The target is a TniQ family protein from Streptomyces.

Target sequence: MPAAQAPLPRSLEPLPEESLPGFLLRLTHRLDLTPHQLARRVTLIPPDDPHARVSAAHLLMMQSARLNAFAEVTRMAPADADALTLRPYADRYPALARALVRPGSIPRPRRLSQPWLLVNHSRYCPACLAGDGTPIQNRHGGPWKRQWRLAVVFACLDHWTFLRSECPRCRLPALSGRTGGPLALLPAANAPRLHPAQCRNWLDGSGKREVCGHRLDGAEPAPCGPHP

Starting binder sequence: SDRDRIDRRIERLLEAPKENVIEKMKKEDDFDDEEIEDVEEFFEVLEDFIQELLERFLRRREKAGGEDNDDDLDAFIEPFVKGAFERLFR

A model of the two together, with the target as the first chain:
Amino acid sequence: MPAAQAPLPRSLEPLPEESLPGFLLRLTHRLDLTPHQLARRVTLIPPDDPHARVSAAHLLMMQSARLNAFAEVTRMAPADADALTLRPYADRYPALARALVRPGSIPRPRRLSQPWLLVNHSRYCPACLAGDGTPIQNRHGGPWKRQWRLAVVFACLDHWTFLRSECPRCRLPALSGRTGGPLALLPAANAPRLHPAQCRNWLDGSGKREVCGHRLDGAEPAPCGPHP
Amino acid sequence: SDRDRIDRRIERLLEAPKENVIEKMKKEDDFDDEEIEDVEEFFEVLEDFIQELLERFLRRREKAGGEDNDDDLDAFIEPFVKGAFERLFR
């Protein structure tokens, strides 16, 4: 069981449909932490292992003890913490439900190269990431939505646009890093002081490892078809 | 109803891609029945999502005063489904 941690000095309210990674990125921005530092403080990794990686299984659900510890530290109801995962979709998606009952691990795409359940990277809607105009979203960004990891969700229903997969600057998949890489909860770059809508991929060929940093919330929309 | 017509069109457009994927999986004989069921379910959930997206489009078009035409609606559905497919299977 994860050890109890003191509640954070400040937190955020989760946004509607917000994913766990999106929530963590907005909270790192508020607290001036790296994603890894925050994940440790909110009990998603062991406190005594600085090399531990956050389990991607948390995209699907947090088990009860971890869910309660996370909710306490982040100052939210356990139901709100649960809603940051994909578990609530299991009622409408039997393949997801079957994945949740399997022992010991997050489901992996089976033999097909294209995942039928989950994509390895989050897609995004630039308009959602730009926020809804409220002060809190103007400051800390809009939501990375949890359903953007579901293979069947290819468009933003709020903004009438196809979801984008890549950063327009570095041309790598957004949020989770490399094309064909493993499923990951946190971005590749463990950098502080980046806005949650900034691309966190490493730039190749620069001579030094640099974070891309391109703002994804300004990308041009990809309309789903004729505009009304 | 428009819902029924849209459902039949989406199902028709997705029928061949679905059959092609499942037929390939069965020929390779590397996939069990659960994996084939997962793909069938994927297409069912995809149809539901496309239906919701199109219903929202039609409501917005009506509010904007756009004229509905059955030929225009049919011409819209096919490219939309193909565009969604390209996003999923690039």

Every structure and binding outcome here is a prediction from modelling, and nothing has been measured.

The first design changes the binder's arginine 61 to lysine, and the predicted effect on affinity is neutral. Arg61, in helix 2, only grazes the target's Pro228, and lysine finds no lasting partner, so there seems little to lose. The starting design remains the reference, the best so far.

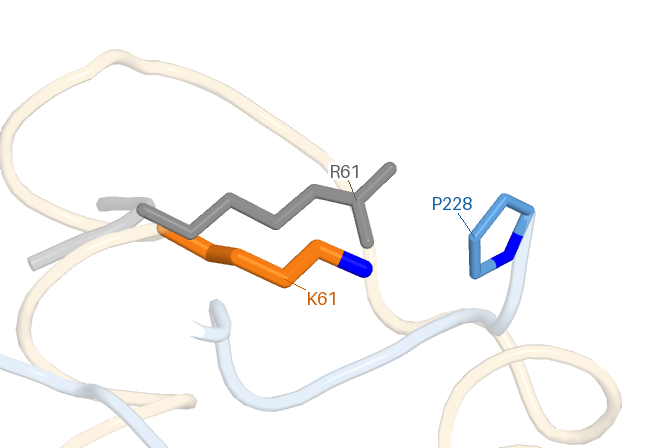
Arginine 61 to lysine near Pro228, with the old side chain gray, the new one orange and target residues blue. Only one of the repeated predictions is pictured each time, with dashes for its possible hydrogen bonds; a bond that most other predictions lack is treated as absent in the text.

Next is arginine 61 to tyrosine, and the computed verdict is neutral. The ring brushes the target's Pro228 as lightly as arginine does, suggesting that this position is too peripheral for its chemistry to matter much.

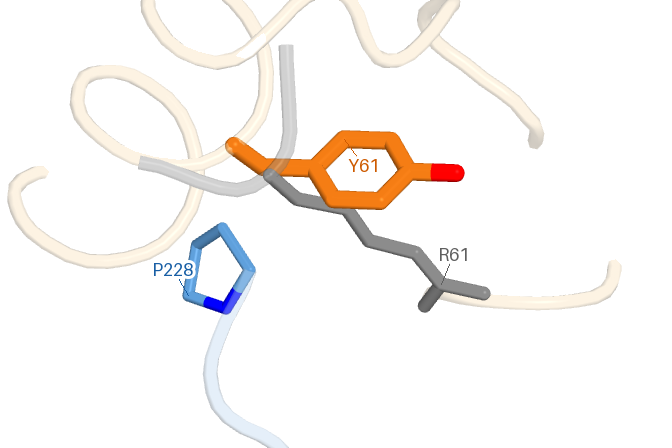
Arginine 61 to tyrosine, beside the target's Pro228.

Changing glutamate 52 to asparagine together with arginine 87 to leucine is predicted to give a much weaker binder. In the reference, Glu52 of helix 2 rests on the target's Leu157, and Arg87 of helix 3 on its Phe162. The variant has no reliable docked arrangement, so the contacts cannot say which change is responsible.

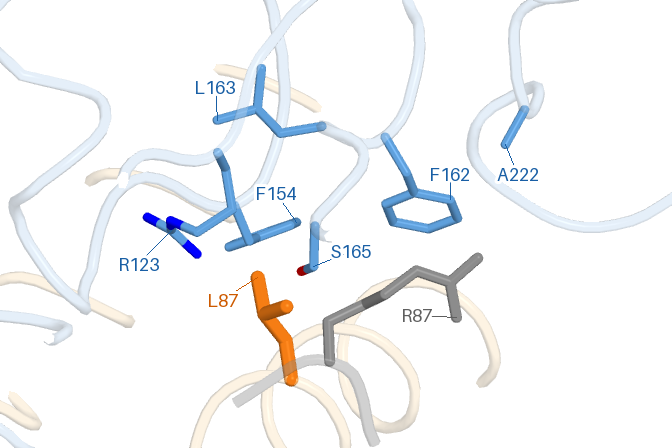
Arginine 87 to leucine, with target residues including Arg123, Phe154 and Phe162.

With arginine 87 to glutamate alone, binding is expected to stay level with the reference. The contact with the target's Phe162 disappears and the charge reverses, so neither looks essential.

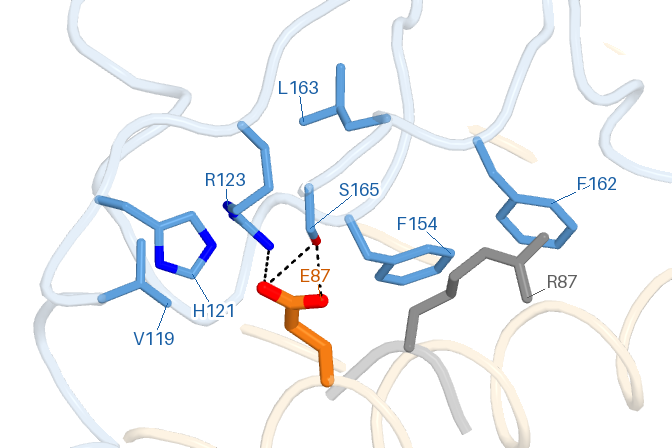
Arginine 87 to glutamate, with target residues including His121, Arg123 and Phe162.

For aspartate 30 to glutamate, modelled affinity holds steady. Asp30 sits in a binder loop with no regular partner, while Glu30 makes a backbone hydrogen bond to the target's Arg110. That bond and some extra packing elsewhere apparently add little, and the change is not kept.

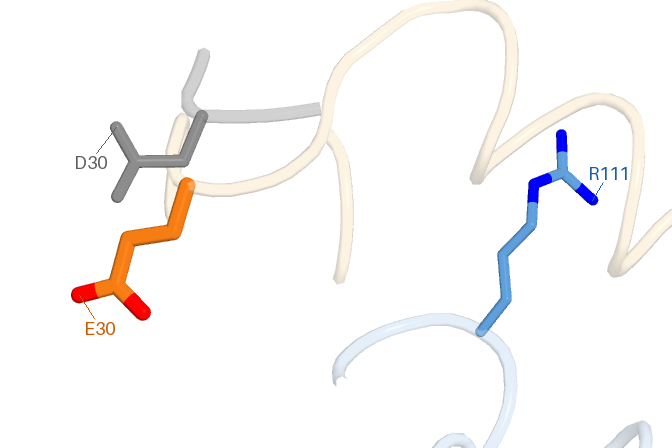
Aspartate 30 to glutamate, near the target's Arg111.

The prediction is that leucine 46 to asparagine weakens binding sharply. Leu46, in helix 2, lies against the target's Phe154, and with asparagine the binder has no dependable placement. A polar amide is probably a poor substitute here, since burying it costs hydrogen bonds to water that a phenyl ring cannot repay.

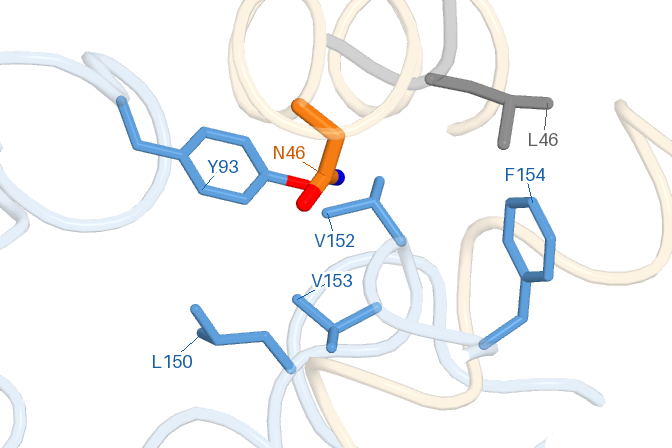
Leucine 46 to asparagine, laid onto the earlier design's pose, with target residues including Tyr93, Val152 and Phe154.

Arginine 90 to asparagine comes out as affinity-neutral in the model. Neither version of the binder's C-terminal residue keeps hold of the target, which would explain the indifference.

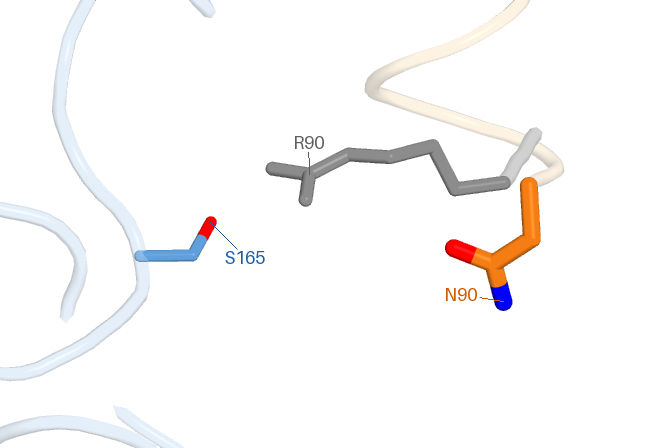
Arginine 90 to asparagine, near the target's Ser165.

For phenylalanine 57 to histidine, the computed verdict is a large gain. Phe57, in helix 2, leans on the target's Trp160 and Pro228. Histidine keeps only Trp160, while the binder's Leu46 picks up the target's Val152. A smaller, more polar ring may let the helix settle better, though the contacts hardly account for so large an effect. This design becomes the reference, carrying His57 forward.

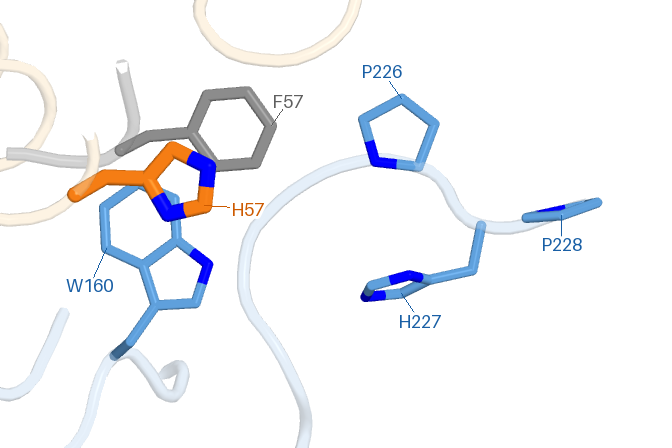
Phenylalanine 57 to histidine, with the target's Trp160, Pro226, His227 and Pro228.

Swapping arginine 56 to lysine should, by prediction, leave a far weaker binder. Arg56, in helix 2, lies along the target's Leu157 and forms a salt bridge with its Asp158. Lysine keeps the packing but loses the bridge. The binder's Glu34 and Leu53 also lose the target's Arg98 and Ala155, respectively. Positive charge alone seems insufficient, perhaps because reaching Asp158 takes arginine's length and broad guanidinium group.

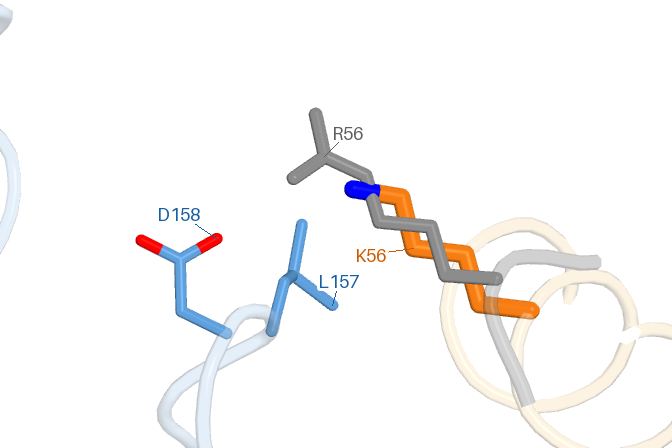
Arginine 56 to lysine, beside the target's Leu157 and Asp158.

With glutamate 35 to threonine and glutamate 37 to arginine, binding is expected to match the reference. These helix 2 glutamates form salt bridges with the target's Arg110 and Arg98, respectively. Thr35 merely skims the target's Trp116, and Arg37 lies against Arg98 despite their like charges. The binder's Glu34 also loses its bridge to the target's Arg111, while Leu54 gains packing on the target's Trp160. Either these bridges are worth little or the effects cancel, and the pair is not kept.

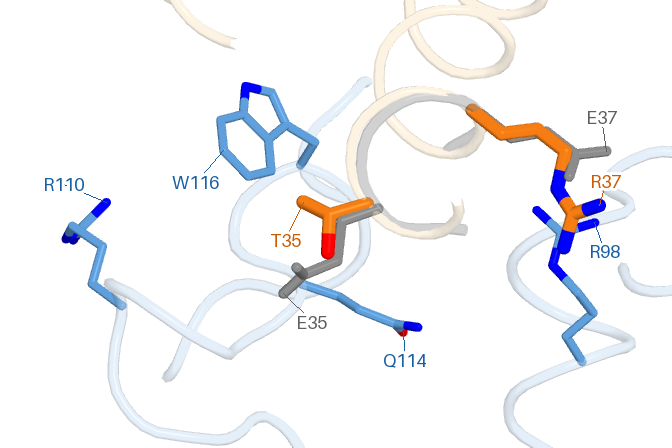
Glutamate 35 to threonine and glutamate 37 to arginine, with the target's Arg98, Arg110, Gln114 and Trp116.

For alanine 84 to valine with leucine 88 to valine, modelled affinity declines. Both sit in helix 3. Val84 still meets the target's Phe154, but Val88 gives up leucine's contacts with the target's Val152 and Phe154, and the binder's Leu46 loses Val152 too. Shorter reach at 88, crowding at 84 or valine's low helix propensity could each contribute, and this design cannot separate them.

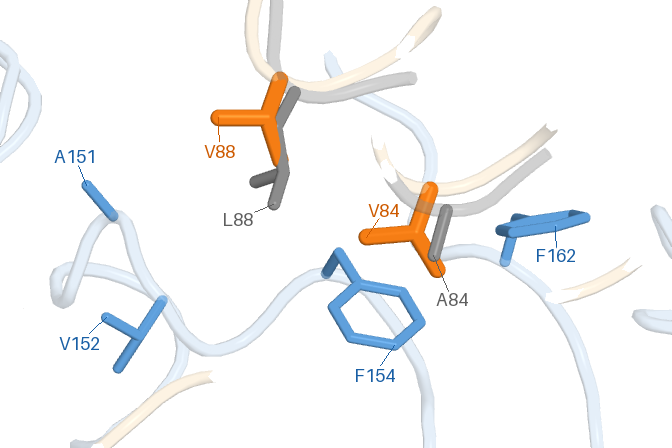
Alanine 84 to valine and leucine 88 to valine, with the target's Ala151, Val152, Phe154 and Phe162.

The model suggests that glutamate 37 to arginine with phenylalanine 80 to methionine strengthens binding. Arg37 again trades a salt bridge for packing on the target's Arg98, with the same accompanying shifts at the binder's Glu34 and Leu54. Met80, in helix 3, keeps phenylalanine's partners, the target's Trp160 and Cys224. Its flexible chain may fit them more comfortably, but neither change is tested alone, so the credit belongs to the pair. Both enter the new reference.

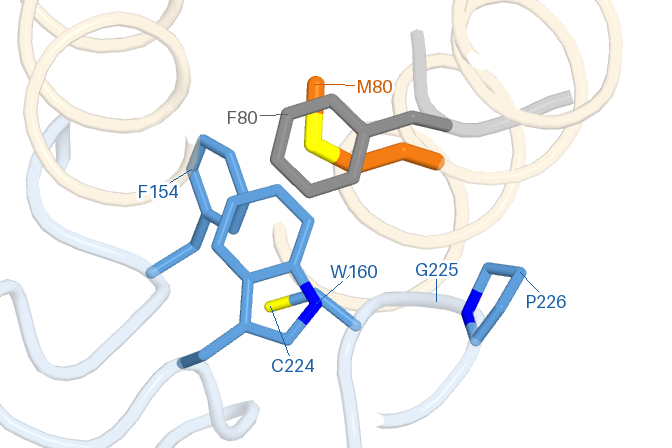
Phenylalanine 80 to methionine, with target residues including Phe154, Trp160 and Cys224.

Isoleucine 50 to asparagine is predicted to be affinity-reducing. Ile50, in helix 2, sits against the target's Phe154. Asparagine keeps that contact and adds a hydrogen bond to the backbone of the target's Val152, but the binder shifts. Its Phe49 leaves the target's Phe154, Ala155 and Leu157 for Tyr89, and its Asp48 forms a salt bridge with the target's Arg92. The new interactions seem not to make up for the lost hydrophobic packing.

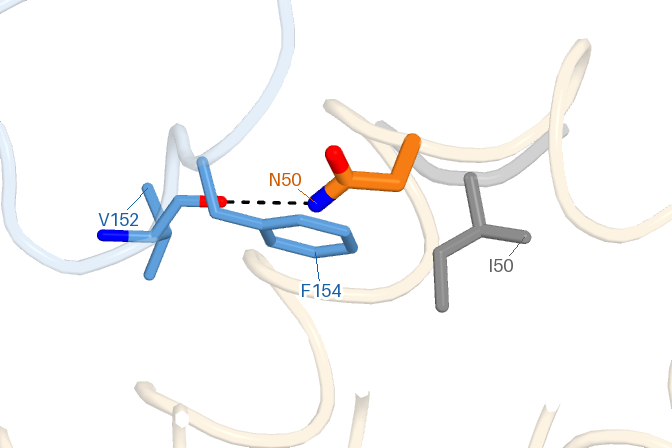
Isoleucine 50 to asparagine, beside the target's Val152 and Phe154.

With isoleucine 50 to methionine, the computed verdict is a gain. The side chain stays on the target's Phe154. Elsewhere, the binder's Arg60 packs against the target's Asp158, its Phe89 meets the target's Trp116, and its Met80 forms a backbone-to-backbone hydrogen bond with the target's Cys224. Unlike asparagine, methionine stays nonpolar, and its unbranched chain plausibly lets both helices sit more snugly. Met50 joins the reference.

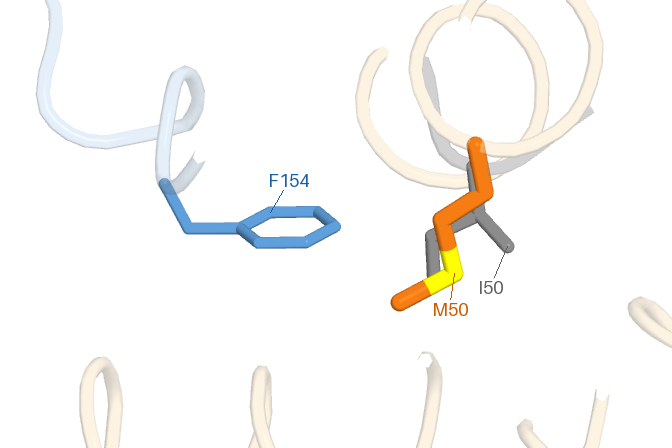
Isoleucine 50 to methionine, beside the target's Phe154.

Changing alanine 84 to asparagine is expected to make a much weaker binder. Asn84 still touches the target's Phe154, but the binder's Leu54 and Met80 both lose the target's Trp160, and its Arg60 no longer packs on the target's Asp158. New contacts, from the binder's Phe76 and Met80 to the target's Gly225 and Phe162, evidently do not compensate. Taken with the valine design, this suggests a tight spot suited to a small, helix-friendly residue.

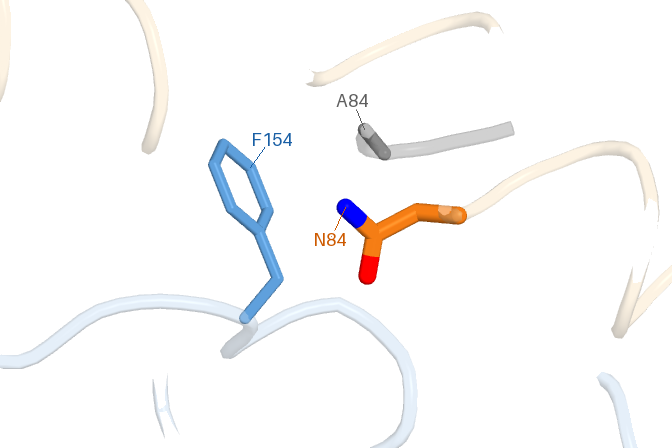
Alanine 84 to asparagine beside the target's Phe154, with the old binder laid onto the new pose.

With arginine 56 to valine and arginine 87 to aspartate, predicted binding falls far below the reference. Val56 touches the target's Trp160 in place of Leu157 and Asp158, and Asp87 leaves the target's Phe162 for a faint contact with its Val119. The binder's Leu54 and Met80 lose Trp160 as well, although Arg60 gains it. Since lysine at 56 is costly and glutamate at 87 is tolerated, losing Arg56 is the likelier cause, though the aspartate may contribute.

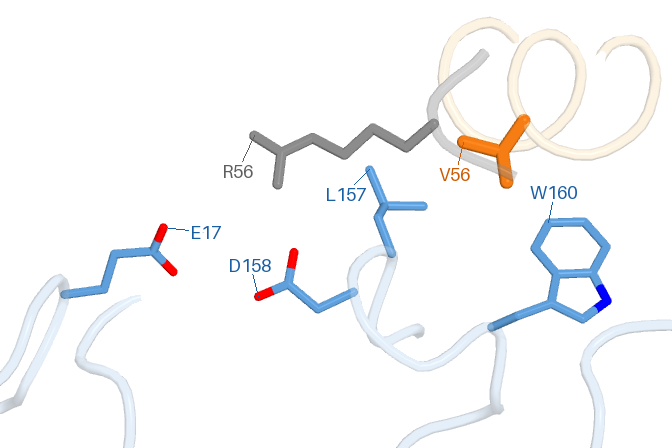
Arginine 56 to valine, with the target's Glu17, Leu157, Asp158 and Trp160.

The best design overall carries Arg37, Met50, His57 and Met80. It has a confidently modelled interface and is predicted to bind far better than the start.

Final binder sequence: SDRDRIDRRIERLLEAPKENVIEKMKKEDDFDDEEIRDVEEFFEVLEDFMQELLERHLRRREKAGGEDNDDDLDAFIEPMVKGAFERLFR

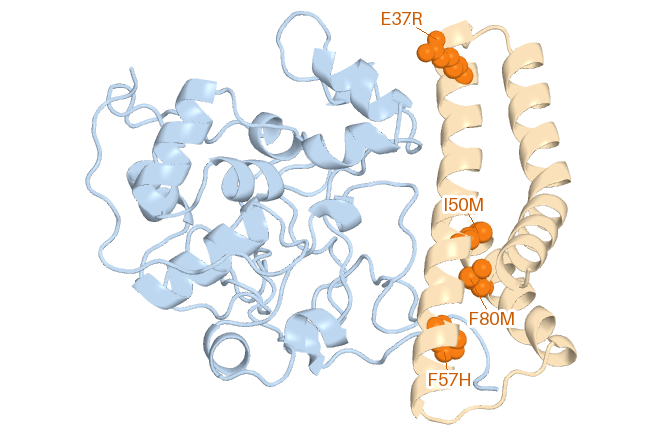
The whole final complex, with the target pale blue, the binder pale orange and side chains that differ from the start as orange spheres.

The predictions favor a binder that covers the target's loop from Ala151 to Phe162 with mostly nonpolar side chains, centered on Phe154 and Trp160. On the binder, that means leucine at 46, methionine at 50, alanine at 84 and probably leucine at 88, all against Phe154. Beside Trp160, histidine is preferred to phenylalanine at 57, and methionine at 80 is favored in combination with Arg37. The binder's Phe42, Val45, Phe49 and Leu53 extend this surface, and its Val21, Val39 and Phe89 cover the target's Trp116, though none of these is varied.

Among charged positions, the predictions most clearly favor the binder's Arg56, paired with the target's Asp158. Its Asp38 and Glu41 bridge to the target's Arg98 but are untested, while positions 30, 61 and 90, and 87 on its own, tolerate the changes tried. The things to avoid are asparagine at 46, 50 or 84, valines at 84 and 88 together, Asn52 combined with Leu87, and replacing Arg56, even with lysine.